The target is a bacterial DUF433 domain-containing protein: MIDWSTCPAVERDPARVSGAWLFCGTRVPVAALFENLEDDASVHQFVEWFPGVTMEQARTVLEQSARSALAVA

The starting antibody Fv, with VH and VL each numbered sequentially: VH: QVQLVQSGAEVKKPGASVKVSCKGSGYSFEFYAMHWVRQAPGQRLEWIGEILIFFRIPKYNQKFKGRVTLTVDISASTAYMELSSLRSEDTAVYYCARQAIASRYRSFRIWGQGTLVTVSS VL: DVVMTQSPLSLPVTPGEPASISCRSSQSLLNSDGNTLLNWYLQKPGQSPQLLIYGVSNRASGVPDRFSGSGSGTDFTLKISRVEAEDVGVYYCMQSLQLPYTFGQGTKVEIK

Predicted complex (target, then binder):
């Protein structure tokens, strides 16, 4: 399970989008990025479609996921 | 589990309208395009249109211009296709299909179960 | 509209034998980003279509490796290396390069 509370690019508010983890300053769930990537989306096209999300935020989320994968032990 | 569940079969008379619903579950509904595709008996699949859910921007196959309306209710995670001025040749199974908005290949990965619309006098 | 033409339209096969389906488009399906926007769907009897191959040659999740796609420009091929009974159904190619998106006529694969 990824600990998003340590990720600076995301935020959470129980009153917003059912408490989902969102890219800071947006209503775009972090889950939407990964769901689109599973359907062969590119990160660049995702950010172009949802311009409130920046490439820097997307990169930070991807780095967090990679860190979590390496910490599985 | 990701799925699209469509409304039940409809029987209509010529000149009427039909509204088919497609409820998405198990995913972030508004960050996808919803496509509508139909299949008349013995015929190929035919694309009707799409709606970019987040933006509420529909695009239509010009063949159906003026008769089809695509809408969404994001709070209900439901897309709708309304086809008006029905004719017997509109008898078909109508499918919804999901596409990731950012998809490089614009493939339809998840499909609804289909809704049979029968138009008969 | 981009016209998609499949051949054959009917393909009876013996289980264990290979099968090959051709799809031709009326114009190149190569996008400006270098991707070719040709997808294949299988509609098994009584079911909705399901994605089989995307971007010419990429197998969708859960699709066995006996399915392969190839081609470029305007000429594309779907191959089944060893047909199994569960492979029966109608196979459609679809172009997603430009609106309206269009499908081939379908190729009905059945066991003889």
């Amino acid at each position: 399970m990824i600990d998003w509370s340590t990720c600076p690019a995301v935020e959470r508010d129980p009153a917003r989008v059912s408490g989902a983890w969102l890219f800071c300053g947006t209503r775009v769930p972090v889950a939407a990025l990964f769901e689109n990537l599973e359907d062969d989306a590119s990160v660049h096209q995702f950010v172009e479609w949802f311009p409130g999300v920046t490439m820097e935020q997307a990169r930070t989320v991807l780095e967090q996921s990679a860190r979590s994968a390496l910490a599985v032990a | 589990q990701v799925q699209l569940v469509q409304s039940g079969a409809e029987v209509k008379k010529p000149g009427a309208s039909v509204k088919v619903s497609c409820k998405g579950s198990g995913y972030s509904f508004e960050f996808y395009a919803m496509h509508w595709v139909r299949q008349a008996p013995g015929q190929r699949l035919e694309w009707i249109g799409e709606i970019l859910i987040f933006f509420r921007i529909p695009k239509y196959n010009q063949k159906f211009k003026g008769r089809v309306t695509l809408t969404v209710d994001i709070s209900a995670s439901t897309a709708y296709m309304e086809l008006s001025s029905l004719r017997s040749e509109d008898t078909a199974v109508y499918y919804c299909a999901r596409q990731a908005i950012a998809s490089r290949y614009r493939s339809f990965r998840i499909w609804g179960q289909g809704t049979l619309v029968t138009v008969s006098s | 509209d981009v016209v998609m033409t499949q051949s054959p339209l009917s393909l009876p096969v013996t289980p264990g034998e290979p099968a090959s389906i051709s799809c031709r488009s009326s114009q190149s399906l190569l996008n400006s980003d270098g991707n070719t926007l040709l997808n294949w769907y299988l509609q098994k009897p009584g079911q909705s279509p399901q994605l089989l191959i995307y971007g010419v040659s990429n197998r969708a999740s859960g699709v066995p490796d006996r399915f392969s796609g190839s081609g470029s420009g305007t000429d594309f091929t779907l191959k089944i290396s060893r047909v199994e009974a569960e492979d029966v159904g109608v196979y459609y190619c679809m172009q997603s390069l430009q609106l309206p998106y269009t499908f081939g006529q379908g190729t009905k694969v059945e066991i003889k």

Every structure and effect described here is a prediction, and none rests on a binding measurement.

Trial 1 makes VH Y32N+A100M, and predicted binding is weaker. The replacements shrink an aromatic side chain in CDR-H1 and lengthen a small one in CDR-H3. Neither design can be placed reliably on the target, so contacts offer no explanation, and the start remains the current lead.

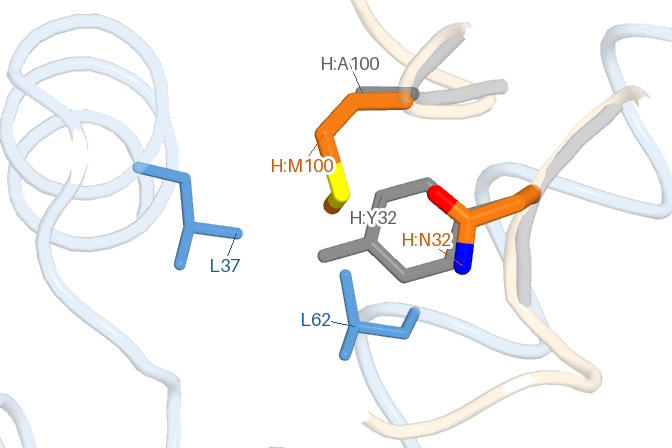
VH Y32N+A100M near target L37 and L62, with the old binder overlaid on the new pose, old side chains gray, new ones orange and target residues blue. Throughout, dashed lines are the polar contacts of just the one model drawn; the text follows the consensus of the predictions, so the two can differ.

Trial 2, VH I101V+S103G+R104K+Y105R, brings a predicted loss. CDR-H3 gives up an aromatic ring and acquires a flexible glycine and more positive charge. With the binding position still uncertain, the loss cannot be traced to any one change.

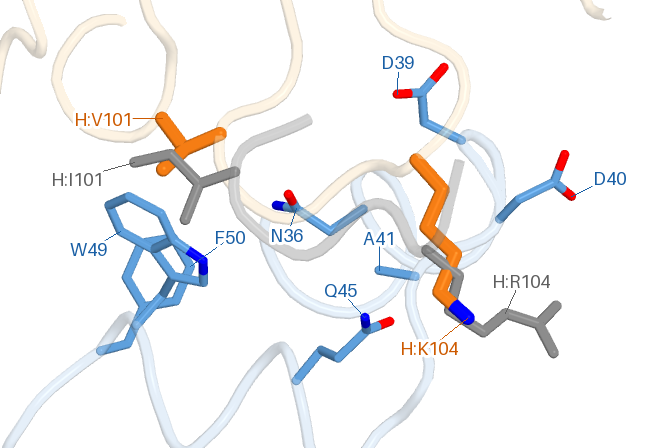
VH I101V and R104K with target N36, D39, D40, W49 and F50.

Trial 3 tests VH R104L, and predicted binding is improved. A defined pose now emerges, in which this CDR-H3 leucine rests against target S42 while its backbone hydrogen-bonds to target D40. A shorter, uncharged side chain may let the loop settle more easily. This variant becomes the current lead.

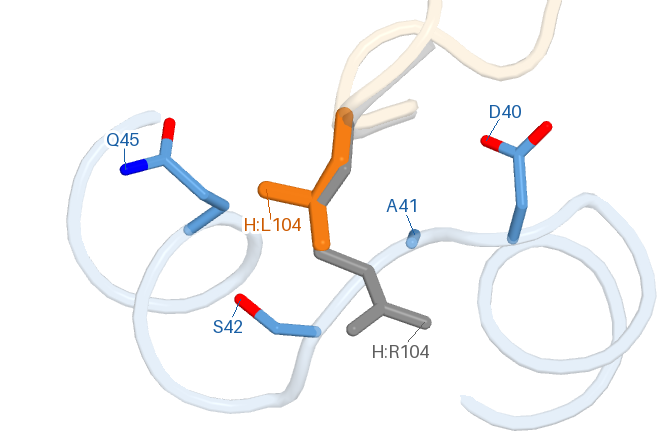
VH R104L beside target D40, A41, S42 and Q45.

Trial 4, VH F54P, leaves predicted binding essentially unchanged. In CDR-H2, proline lies against target F50 as phenylalanine does, suggesting that this contact needs no aromatic ring. Elsewhere, VH S28 loses touch with target A32. The replacement is not kept.

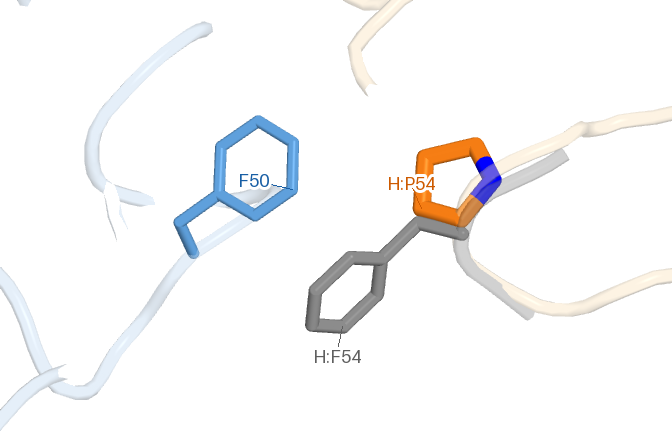
VH F54P next to target F50.

Trial 5 combines VH L52I+L104F+S107T+R109Q, for a large predicted loss. In the current lead, VH L52 meets target W49, VH L104 and S107 hydrogen-bond to target D40, and VH R109 forms salt bridges with target D39 and D40. The variant has no dependable pose. Removing the charge that pairs with those aspartates is one plausible cause among several.

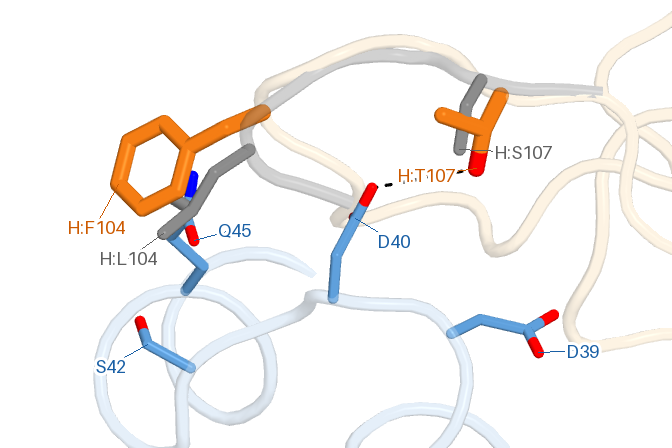
VH L104F and S107T with target D39, D40, S42 and Q45.

In trial 6, VH Y32D+F55M is expected to be a much weaker binder. Beforehand, VH Y32 only grazes target E35, N36 and D39, and VH F55 lies against target W49; afterwards, the placement is uncertain. Aspartate may be repelled by the acidic patch, and methionine may match the tryptophan less well than a flat ring does.

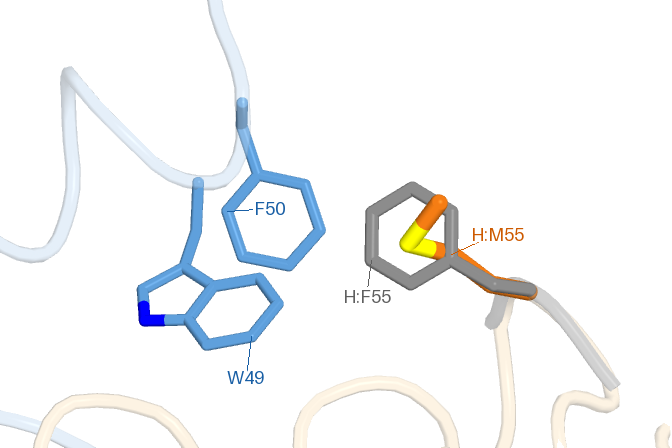
VH F55M near target W49 and F50, overlaid on the earlier design's pose.

Trial 7 introduces VH F54L+A100Y+L104W+R109Y, and predicted binding is sharply reduced. No clear pose remains. VH A100 sits against target N36 and D39 in the current lead, where tyrosine may not fit. The VH R109 salt bridges also become impossible, and the side chains facing target F50 and S42 change, so the causes cannot be separated.

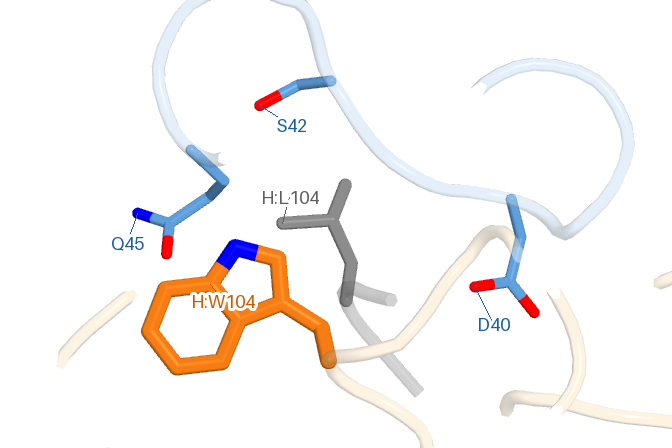
VH L104W near target D40, S42 and Q45, overlaid on the earlier design's pose.

Trial 8, VH S28N+F54P, yields a predicted gain. Like serine, the CDR-H1 asparagine hydrogen-bonds to target E35 through both backbone and side chain, but its packing shifts from target A32 to E35. VH P54 keeps the contact with target F50. Since proline alone makes little difference, asparagine probably supplies the benefit. Both replacements enter the current lead.

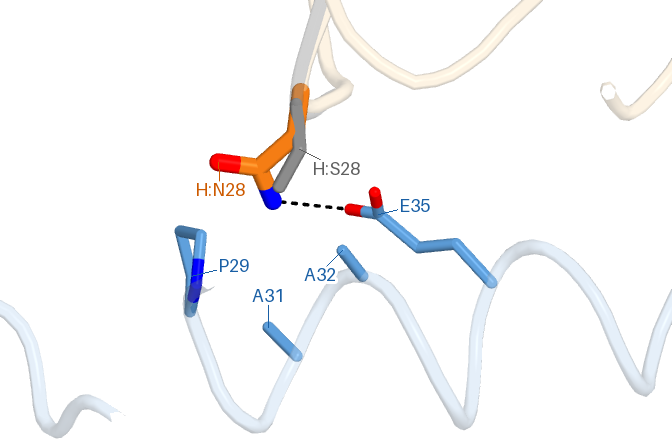
VH S28N with target P29, A31, A32 and E35.

With VH N28S+P54Y+R56D+L104R in trial 9, predicted binding is much weaker. VH S28 keeps the hydrogen bonds to target E35 but not the packing. VH Y54 and R104 retain their predecessors' contacts, and neither residue at VH 56 engages the target consistently. Such small differences hardly explain the drop, although two earlier favorable replacements are undone.

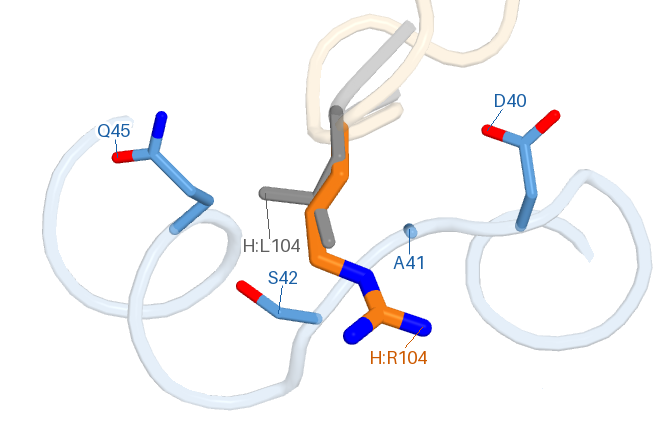
VH L104R beside target D40, A41, S42 and Q45.

Trial 10 makes VH L104E, and predicted binding is stronger. Glutamate preserves the backbone pairing with target D40 and the packing against target S42, and adds a hydrogen bond to that serine, which a leucine side chain cannot make. The backbones of VH Y105, R106 and S107 also gain bonds to target D40, while VH R109 loses its salt bridge to it. The new bonds plausibly outweigh that cost, and VH E104 joins the current lead.

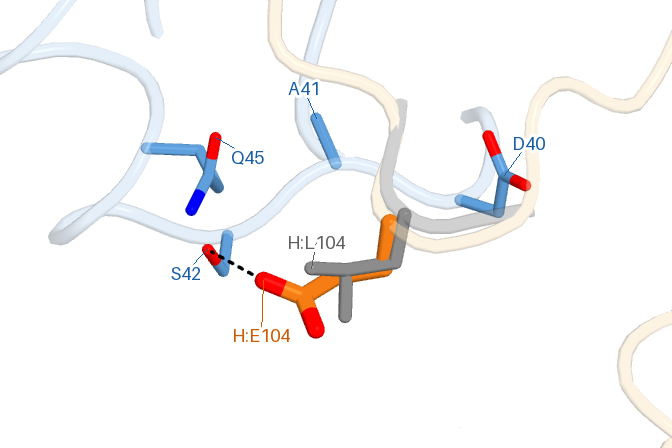
VH L104E beside target D40, A41, S42 and Q45.

Trial 11, VH Y32N+E104R, produces a large predicted loss. VH 32 loses its glancing contacts. VH R104 still bonds to target D40 but leaves target S42 for Q45. The VH R106 and S107 backbones release target D40, although VH R109 regains its salt bridge there. Arginine's poor showing at VH 104 fits trial 3, but its share is not isolated here.

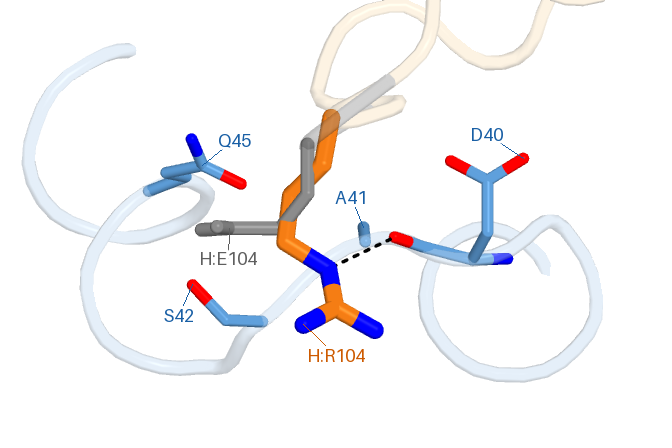
VH E104R beside target D40, A41, S42 and Q45.

Trial 12 tries VH F31G+I101E, and predicted binding is greatly reduced. In the current lead, VH F31 covers target V28, P29, A32 and F50, VH I101 lies against target W49 and F50, and both backbones bond to target N36. The variant finds no reliable placement. Stripping away one hydrophobic side chain and charging the other probably spoils this nonpolar contact.

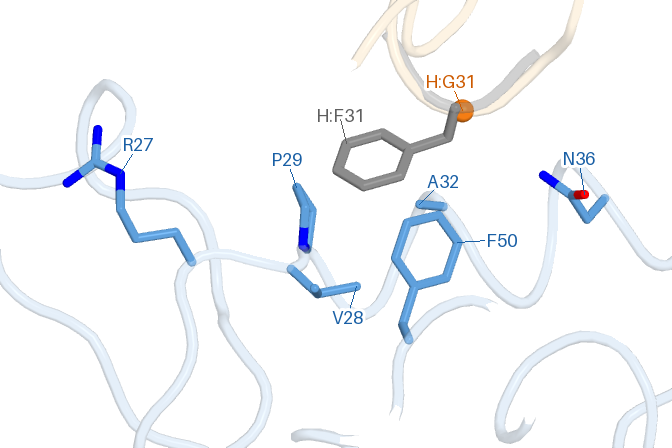
VH F31G near target V28, P29, A32, N36 and F50, overlaid on the earlier design's pose.

Trial 13 joins VH N28T+Y32N+Q99T with VL Y54N, and the result is expected to be a stronger binder. VH T28 keeps the contacts with target E35 and also reaches target P29. VH N32 hydrogen-bonds to target E35, and VH T99 brushes target D39, where glutamine has no lasting contact. In the framework, VL N54 turns packing against target D40 into a hydrogen bond.

Nearby, VH E30 gains a salt bridge with target R27, and VH F31 moves from target V28, A32 and N36 toward V17 and R27. Small polar groups seem to suit the acidic surface, but no single replacement can take the credit, and VH Y32N also appears in two earlier losses. All four pass into the current lead.

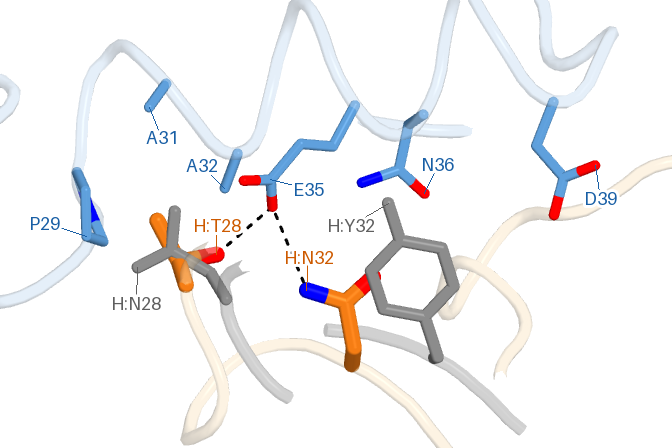
VH N28T and Y32N with target P29, A32, E35, N36 and D39.

Trial 14, VH R98Y, makes predicted binding much weaker. The arginine at the base of CDR-H3 only skims target E35, and tyrosine makes no stable contact. The effect may be indirect, through CDR-H1: VH Y27 moves onto target V17, A20 and P29, VH T28 loses target P29 and its backbone bond to target E35, and VH F31 loses target V17.

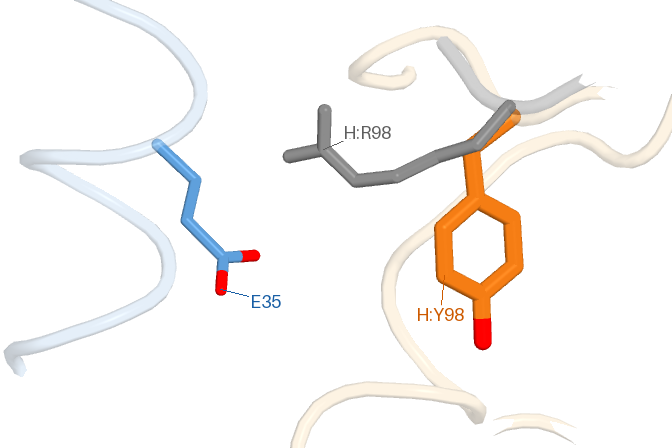
VH R98Y near target E35.

Trial 15 pairs VH L52F+S107W, for a predicted loss. VH 52 still meets target W49, while VH 107 goes from brushing target D39 to leaning on D40. That aspartate loses its bonds to VH R109 and VL N54, perhaps crowded out by tryptophan. New contacts from VH F31 to target V28 and F50, and a VH R98 salt bridge to target D39, apparently do not compensate.

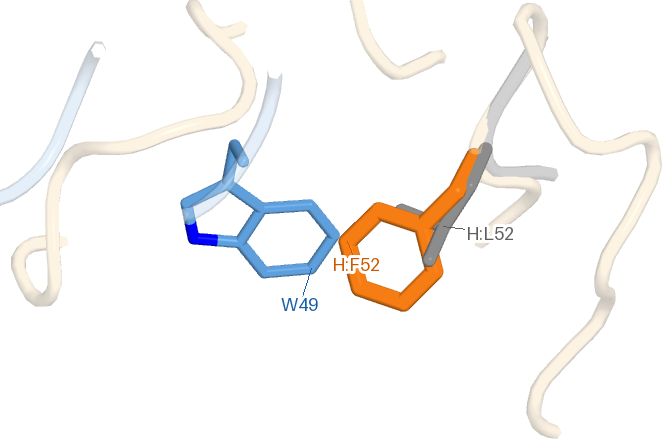
VH L52F next to target W49.

In trial 16, VH A100K+S103Y is expected to be a far weaker binder. Both original residues fit against target D39 and hydrogen-bond to it, alanine through its backbone. The variant has no well-defined pose. Lysine might seem a good partner for aspartate, but these positions probably lack room for large side chains.

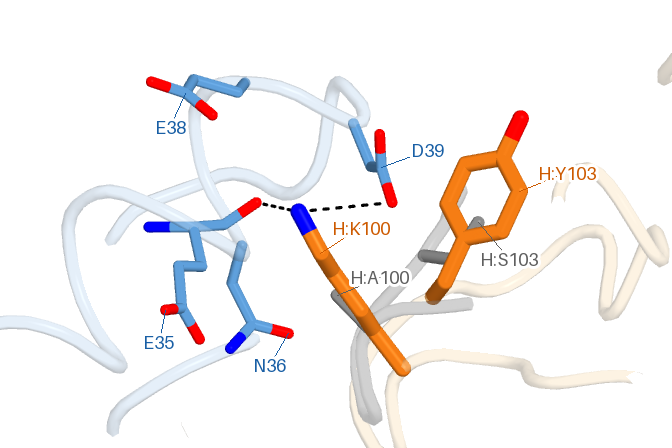
VH A100K+S103Y with target E35, N36, E38 and D39.

Trial 17 makes VH R109K, and predicted binding is about the same. Lysine reproduces the current lead's salt bridges to target D39 and D40 and adds a hydrogen bond to the backbone of target E38. Positive charge seems to matter more here than side-chain shape. The current lead keeps arginine.

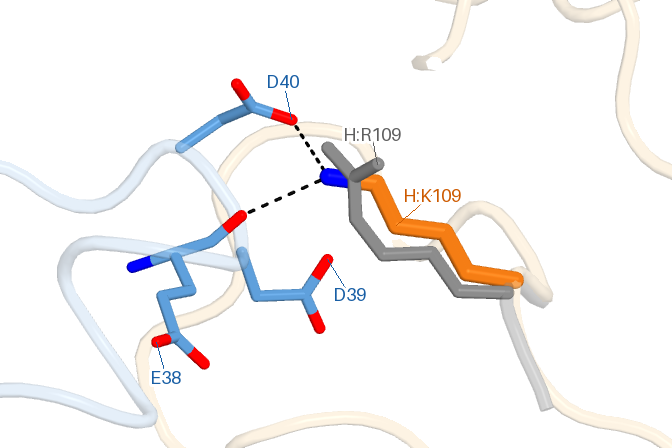
VH R109K beside target E38, D39 and D40.

Trial 18, VH S103D, causes a large predicted loss. Serine touches and hydrogen-bonds to target D39, whereas the aspartate variant cannot be placed with confidence. Exchanging a hydroxyl donor for a carboxylate probably removes that bond and puts two negative charges side by side.

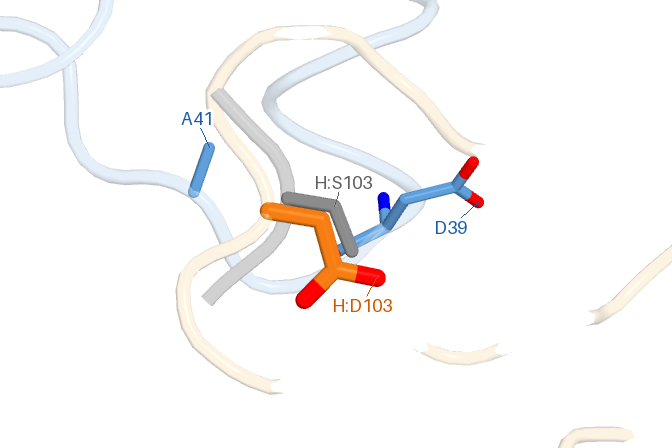
VH S103D near target D39 and A41.

The best design overall comes from trial 13 and carries VH S28T+Y32N+F54P+Q99T+R104E and VL Y54N. Its predicted binding is much stronger than that of the start, with moderate confidence in the modelled interface.

Its sequence is: VH: QVQLVQSGAEVKKPGASVKVSCKGSGYTFEFNAMHWVRQAPGQRLEWIGEILIPFRIPKYNQKFKGRVTLTVDISASTAYMELSSLRSEDTAVYYCARTAIASEYRSFRIWGQGTLVTVSS VL: DVVMTQSPLSLPVTPGEPASISCRSSQSLLNSDGNTLLNWYLQKPGQSPQLLINGVSNRASGVPDRFSGSGSGTDFTLKISRVEAEDVGVYYCMQSLQLPYTFGQGTKVEIK

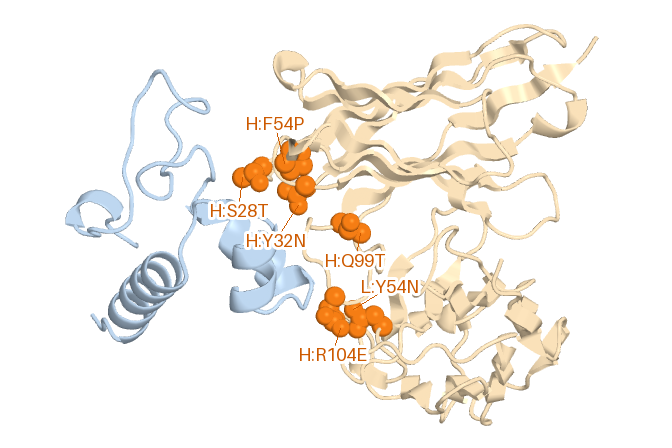
The final complex, with the target pale blue, the binder pale orange and side chains that differ from the start as orange spheres.

The predictions favor a binder that meets target E35, D39 and D40 with compact hydrogen-bond donors, at VH 28, 32 and 103 and VL 54, and with arginine or lysine at VH 109. The CDR-H3 backbone also bonds to target N36 and D39, which appears to call for a small residue at VH 100. Charge preferences are local: glutamate is the best residue tried at VH 104, where it bonds to target Q45 in the final model, and VH E30 pairs with target R27.

They also favor nonpolar cover for target W49 and F50 from VH L52, F55 and I101, with proline or phenylalanine at VH 54, and for target V17 and P29 from VH F31. The clearest things to avoid are aspartate at VH 103, tyrosine in place of VH R98, and arginine at VH 104. Combined replacements argue, less directly, against bulk at VH 100, 103 and 107, against neutralizing VH 109, and against losing the hydrophobic side chains at VH 31 and 101.